An antibody Fv against NEDD8

The starting design is an antibody Fv that sits on the ubiquitin-like protein NEDD8 mainly through its heavy chain, covering a hydrophobic face of the target's sheet and reaching along its C-terminal tail. All structures and effects on binding here are computed estimates, presumably reasonable but never measured.

Target sequence: ILVYLKTTLTGKEIEIDIEPTDKVERIKERVEEKEGIPPQQQRLIYSGKQMNDEKTAADYKILGGSVLHLVLALRGGDGLRQ

Starting design: VH: QVQLQESGPGLVKPSETLSLTCTVSGGSISSDIYSWGWIRQPPGKGLEWIGSIYYFGFANYNPSLKSRVTISVDTSKNQFSLKMNSMTAADTAVYYCARVRLYLDPRTGRRVGKYFDYWGQGTLVTVSS VL: QSALTQPPSVSGAPGQRVAISCTGSSANIGRGNAVHWYQQLPRTAPKLLIYGNSNRPSGVPDRFSGSQSGTSASLVITGLQPEDEADYFCQSADSITDSLVFGTGTKVTVL

Backbone model:
């Protein structure tokens, strides 16, 4: 299923193809592949809740066309890749 | 331009819950790049960050206050709110709402801070029986 | 959770230079987190004065300047004027607690 990820740096929207059985940690790996942001710096938000790495997209009732928000950890010196 | 205005009761009894609302005008609260924060200042003392929220419902809180604070947003009213439980005399302060912006280091692109670029005028909350 | 340390007060005559220090730790300023400064005139809300160590928002006179080195930052006011009499607060982020922390505040008195 296709979901959309919005970032708080620029409001950029990214398409990510996932399965309902994918764990959140897997979704963060897909984000790293596309954007170069390490998973430990990622906070994925759906319906106002921060998602737990060990749960699945289905556990959060994520459907095709859902919008996730990416909030990046505030870590001085940790740097984002562009 | 963007303006923020606090509203709520100026007097709260000990042990009760403070409820404040901040109304945003001159711009939308539904921004992906700003968050919306609460700061307080006891009379004659310094500033203390309480917490901040993005319009999509994600909030961060000062660890020392987190157990009794909830921040929420109502995008249809262009407002965000503060609730603080179990108020005591030590919570007497001027409460400010503010817009929060992320600072990126222009050389490295690193996320190296957040700052408050627009503030409300503040509202005094006194905790007294 | 630690506040940034500022001197409680500094003073100068009109036209003089004053400097306000802001001392943090390796969890905040020393980790490379930027320092921001706010001016609070009597009985008013704070106003952003400097952001990102040294940047002035539109409308802030160039007699205000900021710098950062190591675990500390400094706000300098040159050509001190009577209207500069106010409280000044530094602010940074704490990377350990993922929180925002303010300095203890400095009252500037114009003699």
């Amino acid at each position: 299923i296709l979901v959309y990820l919005k970032t708080t740096l620029t409001g950029k929207e990214i398409e990510i193809d996932i399965e309902p059985t994918d764990k959140v940690e897997r979704i963060k790996e897909r984000v790293e592949e596309k954007e170069g942001i390490p998973p430990q710096q990622q906070r994925l938000i759906y319906s106002g809740k921060q998602m737990n790495d060990e749960k699945t997209a289905a556990d959060y009732k994520i459907l095709g066309g859902s919008v996730l928000h990416l909030v990046l950890a505030l870590r001085g010196g940790d740097g984002l890749r562009q | 331009q963007v303006q923020l205005q606090e509203s709520g009761p100026g007097l709260v009894k000990p042990s009760e819950t403070l409820s404040l609302t901040c109304t945003v005008s001159g711009g939308s609260i539904s921004s992906d790049i700003y968050s919306w924060g609460w700061i307080r200042q006891p009379p004659g003392k310094g500033l203390e960050w309480i917490g901040s929220i993005y319009y999509f419902g994600f909030a961060n809180y000062n660890p020392s206050l987190k157990s009794r604070v909830t921040i929420s947003v109502d995008t249809s009213k262009n407002q965000f709110s503060l609730k603080m439980n179990s108020m005591t005399a030590a919570d007497t302060a001027v409460y400010y709402c503010a817009r929060v912006r992320l600072y990126l280091d222009p050389r490295t692109g690193r996320r190296v801070g957040k700052y408050f670029d627009y503030w409300g005028q503040g509202t005094l909350v006194t905790v007294s029986s | 959770q630690s506040a940034l340390t500022q001197p409680p007060s500094v003073s100068g005559a009109p036209g003089q230079r004053v400097a306000i220090s802001c001392t943090g730790s390796s969890a905040n300023i020393g980790r490379g987190n930027a320092v921001h400064w706010y001016q609070q005139l009597p009985r008013t809300a704070p106003k952003l004065l400097i952001y990102g160590n040294s940047n002035r928002p539109s409308g802030v006179p160039d007699r205000f300047s900021g710098s950062q080195s190591g675990t500390s930052a400094s706000l300098v006011i040159t050509g001190l004027q009577p209207e500069d009499e106010a409280d000044y607060f530094c602010q940074s982020a704490d990377s350990i607690t993922d929180s925002l922390v303010f300095g203890t505040g400095t009252k500037v008195t114009v003699l």

Numbering is sequential along each chain. Binder residues are marked heavy or light, and all others belong to NEDD8. In CDR-H2, heavy Tyr54, Phe56 and Phe58 together cover the target's Thr8, Ile45, His69 and Val71. CDR-H1 lies against Thr10 and Gly11, while CDR-H3 meets Leu9, Gln41, Leu72 and Leu74. The light chain touches Leu74 and Gly76 and forms a salt bridge with Arg43. Each mutant is made from, and compared with, the best design so far, called the incumbent.

Heavy F56N puts a small amide in place of the CDR-H2 ring that rests on Thr8, Ile45, His69 and Val71. The variant is predicted to bind the target far worse, and heavy Phe56 stays. No reliable pose emerges, but asparagine is probably too small and polar to cover this largely hydrophobic surface.

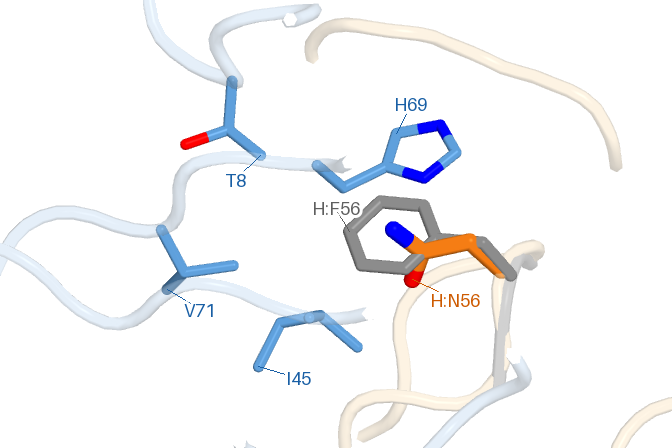
Heavy F56N is laid onto the earlier design's pose, with the old side chain in gray, the new one in orange and the target's Thr8, Ile45, His69 and Val71 in blue. These views use one predicted model apiece and draw its polar contacts as dashes; the text follows the consensus of the predictions, so the two can differ.

Heavy F58Y adds a hydroxyl to the nearby ring that lies against Ile45 and Val71. Incorporating it is expected to boost affinity, and this mutant becomes the incumbent. The tyrosine keeps both contacts and hydrogen-bonds to Arg43, so the gain likely comes from adding a polar interaction without giving up packing. Along the tail, heavy Arg111 picks up Leu74, and heavy Val112 takes over from light Arg31 at Gly76.

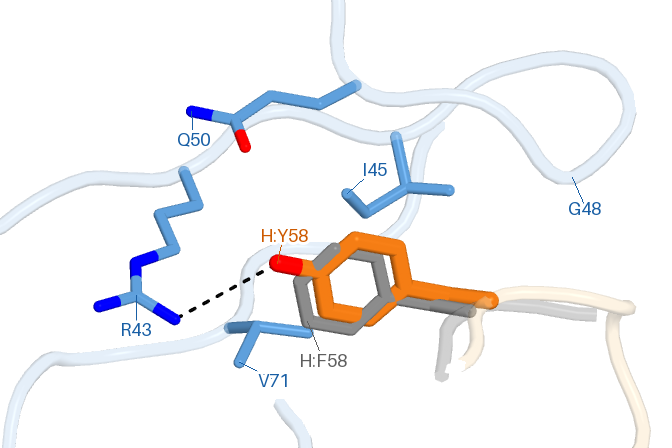
Heavy F58Y is shown with the target's Arg43, Ile45, Gly48, Gln50 and Val71.

Light N33T changes a CDR-L1 residue that only grazes Gly76. Introducing it keeps predicted affinity about where it was, and it is not carried forward. The threonine makes no lasting contact. Heavy Lys114 and light Asp98 gain interactions with Leu74 while heavy Arg111 loses its hold on Ala73 through Arg75, changes that may roughly cancel.

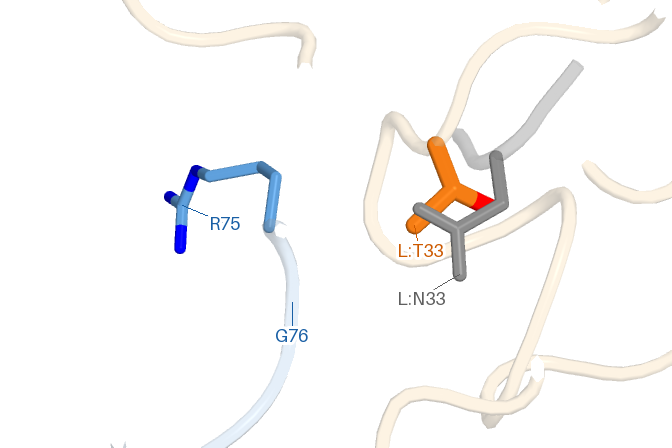
Light N33T is shown near the target's Arg75 and Gly76.

Heavy Y58I swaps in a branched aliphatic side chain for the tyrosine that bonds to Arg43 and covers Ile45 and Val71. In the prediction it appears to compromise binding severely, so the tyrosine remains. The mutant cannot be placed on the target with confidence. Hydrophobicity alone seems insufficient here, since isoleucine lacks the reach and flat face of the ring as well as its hydroxyl.

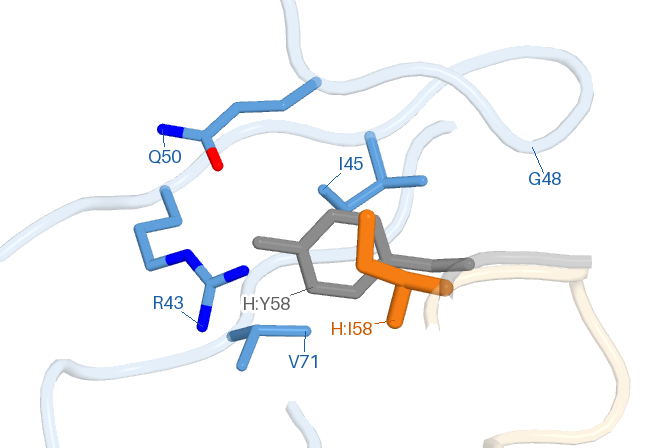
Heavy Y58I is shown with the target's Arg43, Ile45, Gly48, Gln50 and Val71.

Heavy R111N shortens and neutralizes a CDR-H3 residue that leans on Leu72 and Leu74 and hydrogen-bonds to the backbone of Ala73 and Arg75. The variant is predicted to bind better and becomes the incumbent. The asparagine bonds to the backbone of Leu72, lies along Leu72, Ala73 and Leu74, and keeps the main-chain bond with Arg75. Heavy Arg110 now meets Gln41, heavy Val112 moves from Gly76 to Arg75, and light Ala93 contacts Leu74. A compact amide plausibly fits the extended tail more closely, and removing a positive charge near Arg75 may also help.

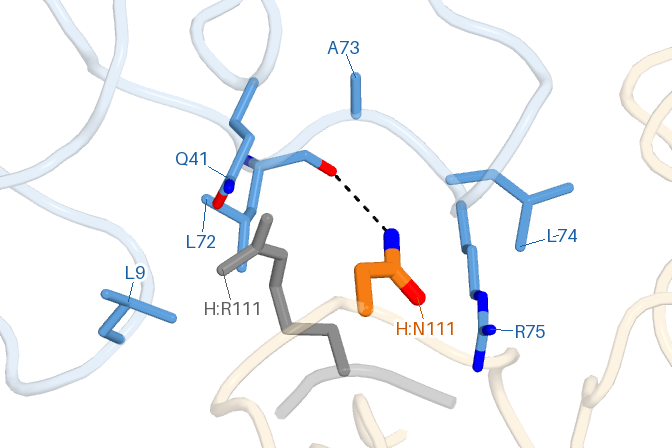
Heavy R111N is shown with the target's Leu9, Gln41 and Leu72 through Arg75.

Heavy K114Y places a ring at a CDR-H3 position that has no stable target contact in the incumbent. Incorporating it is expected to reduce affinity sharply, and it is dropped. The tyrosine reaches Leu74 and bonds to the backbone of Leu72, but the binder shifts on the target. Heavy Asn111 loses its own bond to Leu72 and its contact with Ala73, and heavy Arg110 leaves Gln41. Although heavy Trp49 and heavy Asn60 gain Leu74 and heavy Tyr58 bonds to Gln50, the ring seems to displace a better arrangement than it creates.

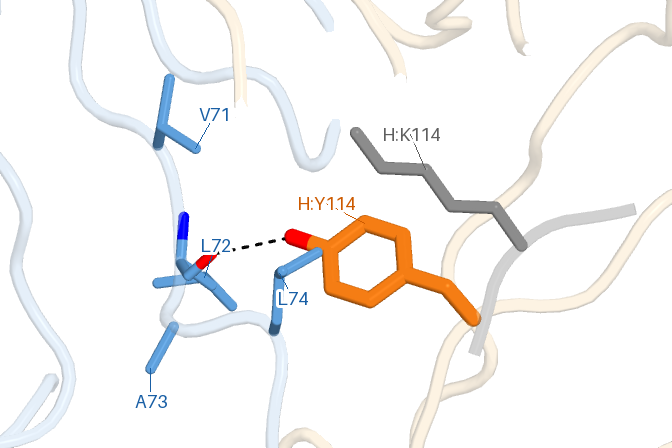
Heavy K114Y is shown with the target's Val71, Leu72, Ala73 and Leu74.

Heavy N60G removes a CDR-H2 side chain that just brushes Arg43. Introducing it leaves modelled affinity about the same, and the incumbent stands. Glycine has no persistent contact with the target, which suggests that the original one contributes little.

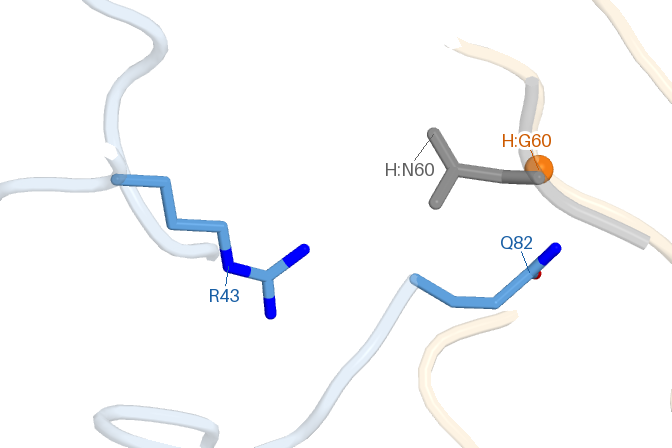
Heavy N60G is shown near the target's Arg43 and Gln82.

Heavy F56N comes up again, now alongside heavy F58Y/R111N, with the phenylalanine still covering Thr8, Ile45, His69 and Val71. It again appears to compromise predicted binding badly and is discarded. No trustworthy pose results, so the gains elsewhere apparently cannot make up for this ring.

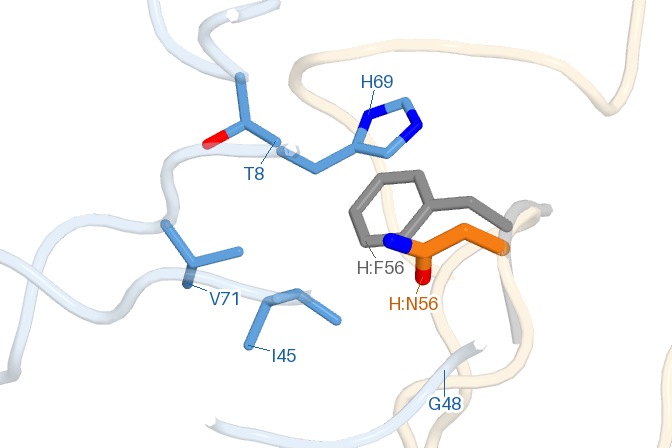
Heavy F56N is laid onto the incumbent's pose beside the target's Thr8, Ile45, Gly48, His69 and Val71.

Light D98F replaces the CDR-L3 aspartate that forms the salt bridge with Arg43. The variant is predicted to bind about as well and is not adopted. The phenylalanine lies against Gly77, Leu80 and Arg81 at the far end of the tail, where new packing may offset the lost charge pair.

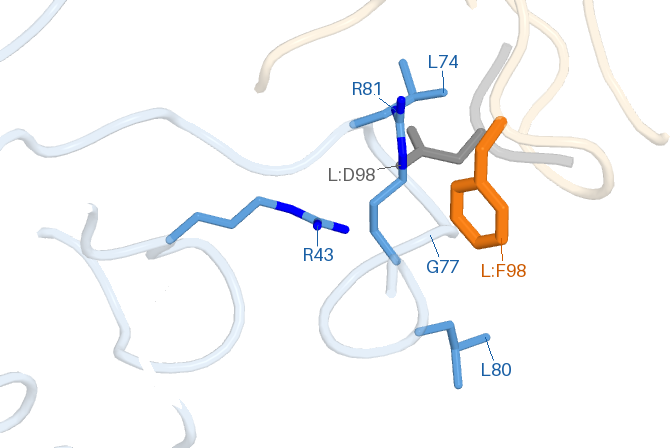
Light D98F is shown with the target's Arg43, Leu74, Gly77, Leu80 and Arg81.

Heavy D32S exchanges the CDR-H1 aspartate resting on Gly11 for a smaller, neutral residue. Incorporating it is expected to boost affinity, making this mutant the incumbent. The serine only skims Lys6, Thr7, Thr8 and Gly11, so the contacts do not explain the gain. One possibility is that it avoids the cost of partly burying an unpaired carboxylate.

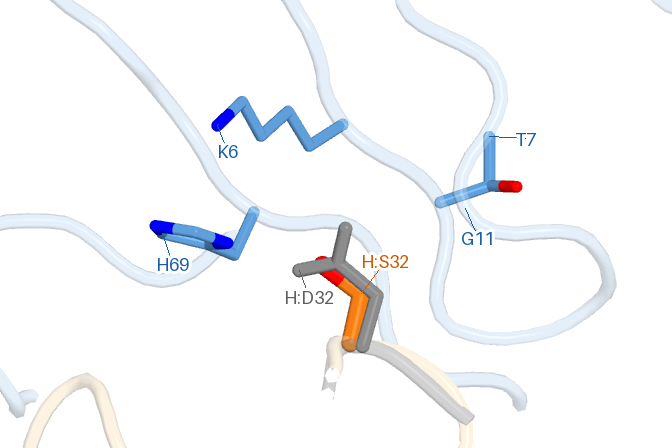
Heavy D32S is shown with the target's Lys6, Thr7, Gly11 and His69.

Heavy Y54S takes away the CDR-H2 ring that sits against Thr8 and Val71. Introducing it lowers computed affinity, and the tyrosine is retained. Serine makes no sustained contact, heavy Ile33 loses Thr10 and heavy Tyr55 loses His69, although light Arg31 gains a bond to the backbone of Gly76. The ring probably helps position its neighbors as well as covering the target itself.

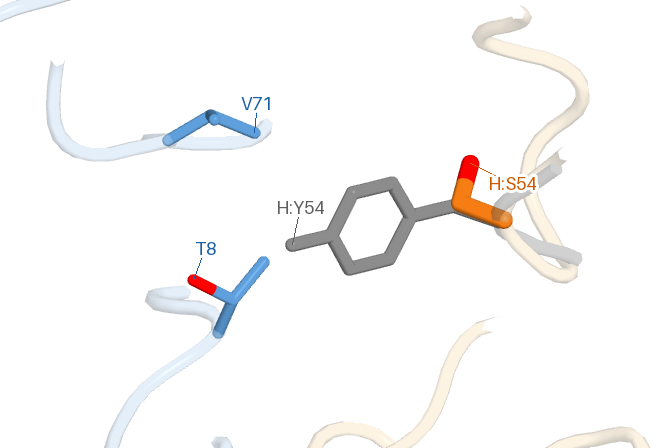
Heavy Y54S is shown with the target's Thr8 and Val71.

Heavy R110T shortens the CDR-H3 side chain lying against Gln41 and Arg75. It appears neutral for predicted binding, and the incumbent is unchanged. Threonine only just reaches those residues. Either the arginine's packing is worth little, or its loss is balanced by less repulsion from Arg75.

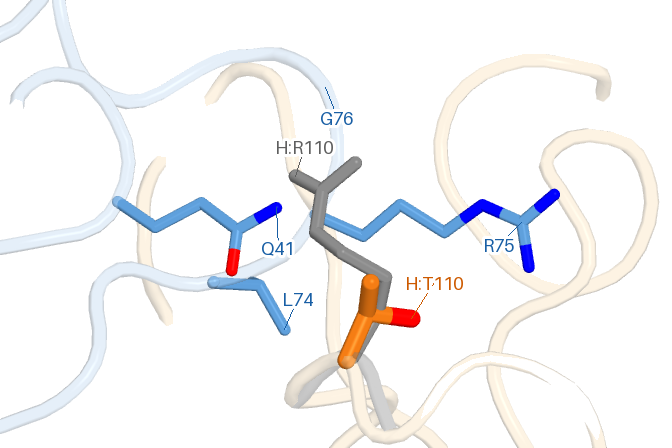
Heavy R110T is shown with the target's Gln41, Leu74, Arg75 and Gly76.

Heavy Y58H puts a smaller, more polar ring where tyrosine spans Arg43, Ile45 and Val71. The variant is predicted to bind far worse and is set aside. It has no dependable pose. Histidine is aromatic and can form hydrogen bonds, but it likely offers too little nonpolar surface to Ile45 and Val71.

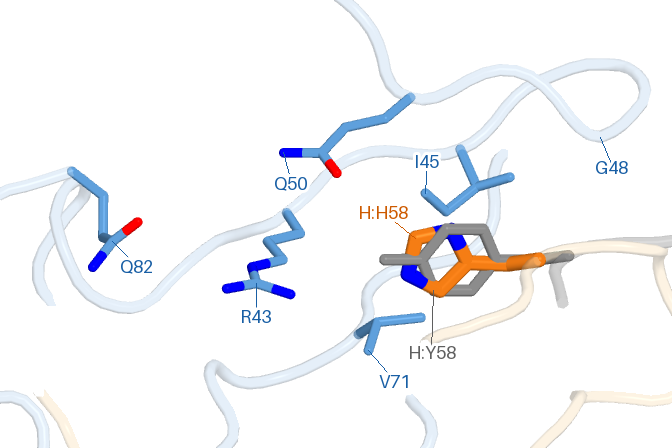
Heavy Y58H is shown with target residues including Arg43, Ile45, Gln50 and Val71.

Heavy Y58L substitutes leucine for the same tyrosine, with its bond to Arg43 and its packing against Ile45 and Val71. Incorporating it is expected to reduce affinity greatly, so tyrosine stays. Leucine keeps only the contact with Ile45. Taken with the other residues tried here, this suggests that the site needs a six-membered aromatic ring to span Ile45 and Val71, with the hydroxyl as an added benefit.

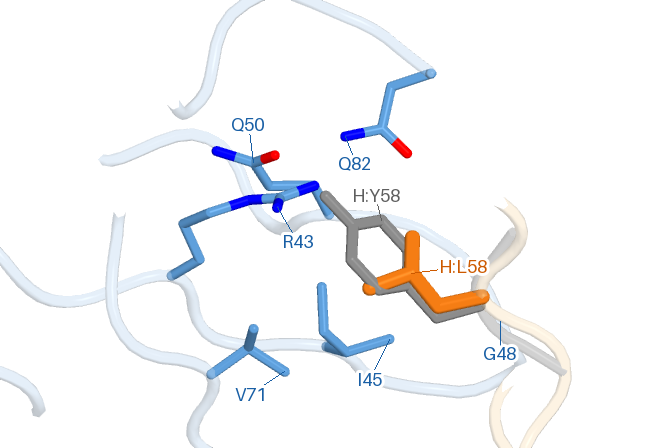
Heavy Y58L is shown with target residues including Arg43, Ile45, Gln50 and Val71.

Heavy G113D adds a charged side chain to a CDR-H3 glycine in faint contact with Leu74. Introducing it lowers predicted affinity, and the glycine is kept. Aspartate likewise only grazes Leu74, but heavy Asn111 loses its bond to Leu72 and its contact with Ala73. Heavy Arg110 trades its packing against Gln41 for a backbone hydrogen bond and comes close to the like-charged Arg75, while heavy Tyr58 gains a bond to Gln50. Glycine probably permits the loop shape that seats heavy Asn111.

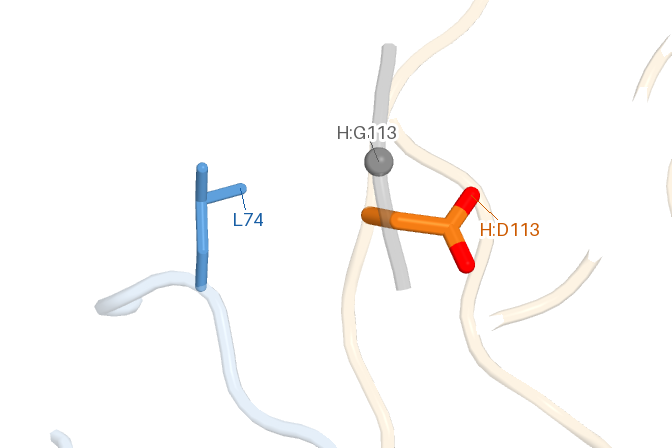
Heavy G113D is shown beside the target's Leu74.

Heavy G109F adds a large ring to another CDR-H3 glycine, this one lightly touching Leu72. It appears to leave predicted binding about the same and is not taken up. The phenylalanine finds no regular partner on the target, so its bulk is presumably accommodated outside the interface.

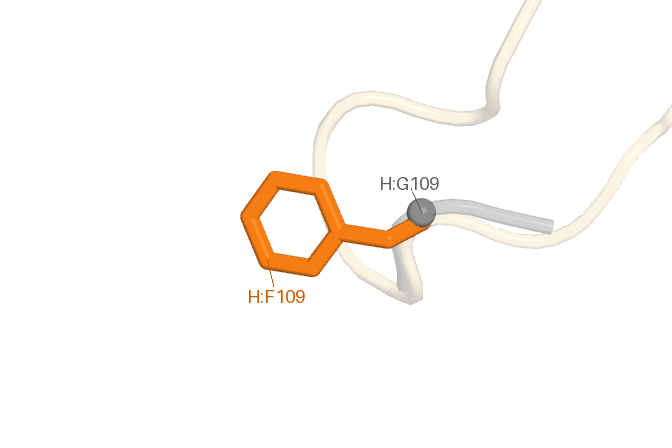
Heavy G109F is shown with no target residue close enough to be drawn.

The best design overall carries heavy D32S/F58Y/R111N. It is predicted to bind far better than the starting design, and its interface is modelled with confidence.

Final design: VH: QVQLQESGPGLVKPSETLSLTCTVSGGSISSSIYSWGWIRQPPGKGLEWIGSIYYFGYANYNPSLKSRVTISVDTSKNQFSLKMNSMTAADTAVYYCARVRLYLDPRTGRNVGKYFDYWGQGTLVTVSS VL: QSALTQPPSVSGAPGQRVAISCTGSSANIGRGNAVHWYQQLPRTAPKLLIYGNSNRPSGVPDRFSGSQSGTSASLVITGLQPEDEADYFCQSADSITDSLVFGTGTKVTVL

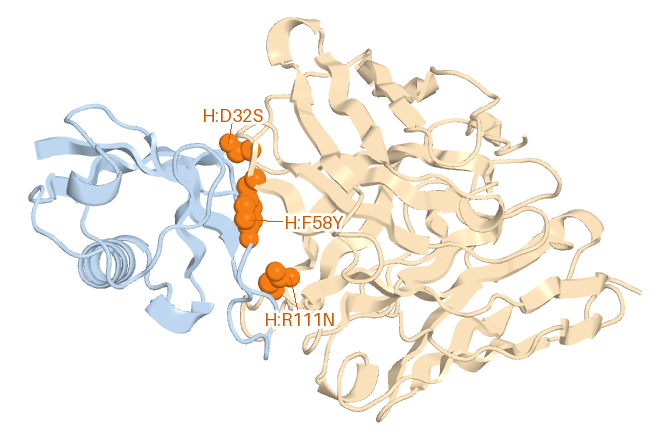
The whole final complex is shown with NEDD8 in pale blue, the binder in pale orange and the side chains that differ from the start as orange spheres.

Against NEDD8, the predictions favor an aromatic CDR-H2 over the target's Thr8, Ile45, His69 and Val71. That means phenylalanine at heavy 56, tyrosine at heavy 54, and tyrosine at heavy 58, where the hydroxyl can reach Arg43. Along the tail they favor a short amide at heavy 111 that bonds to the target's backbone, supported by glycine at heavy 113. Beside Gly11, they prefer a small, neutral serine to aspartate at heavy 32. Heavy 60, 109 and 110 and light 33 and 98 each tolerate the one substitution tried, without a predicted gain. The changes to avoid are small polar residues at heavy 54 or 56, aliphatic residues or histidine at heavy 58, and substitutions such as heavy G113D or K114Y that unseat heavy Asn111, even when they bring new contacts of their own.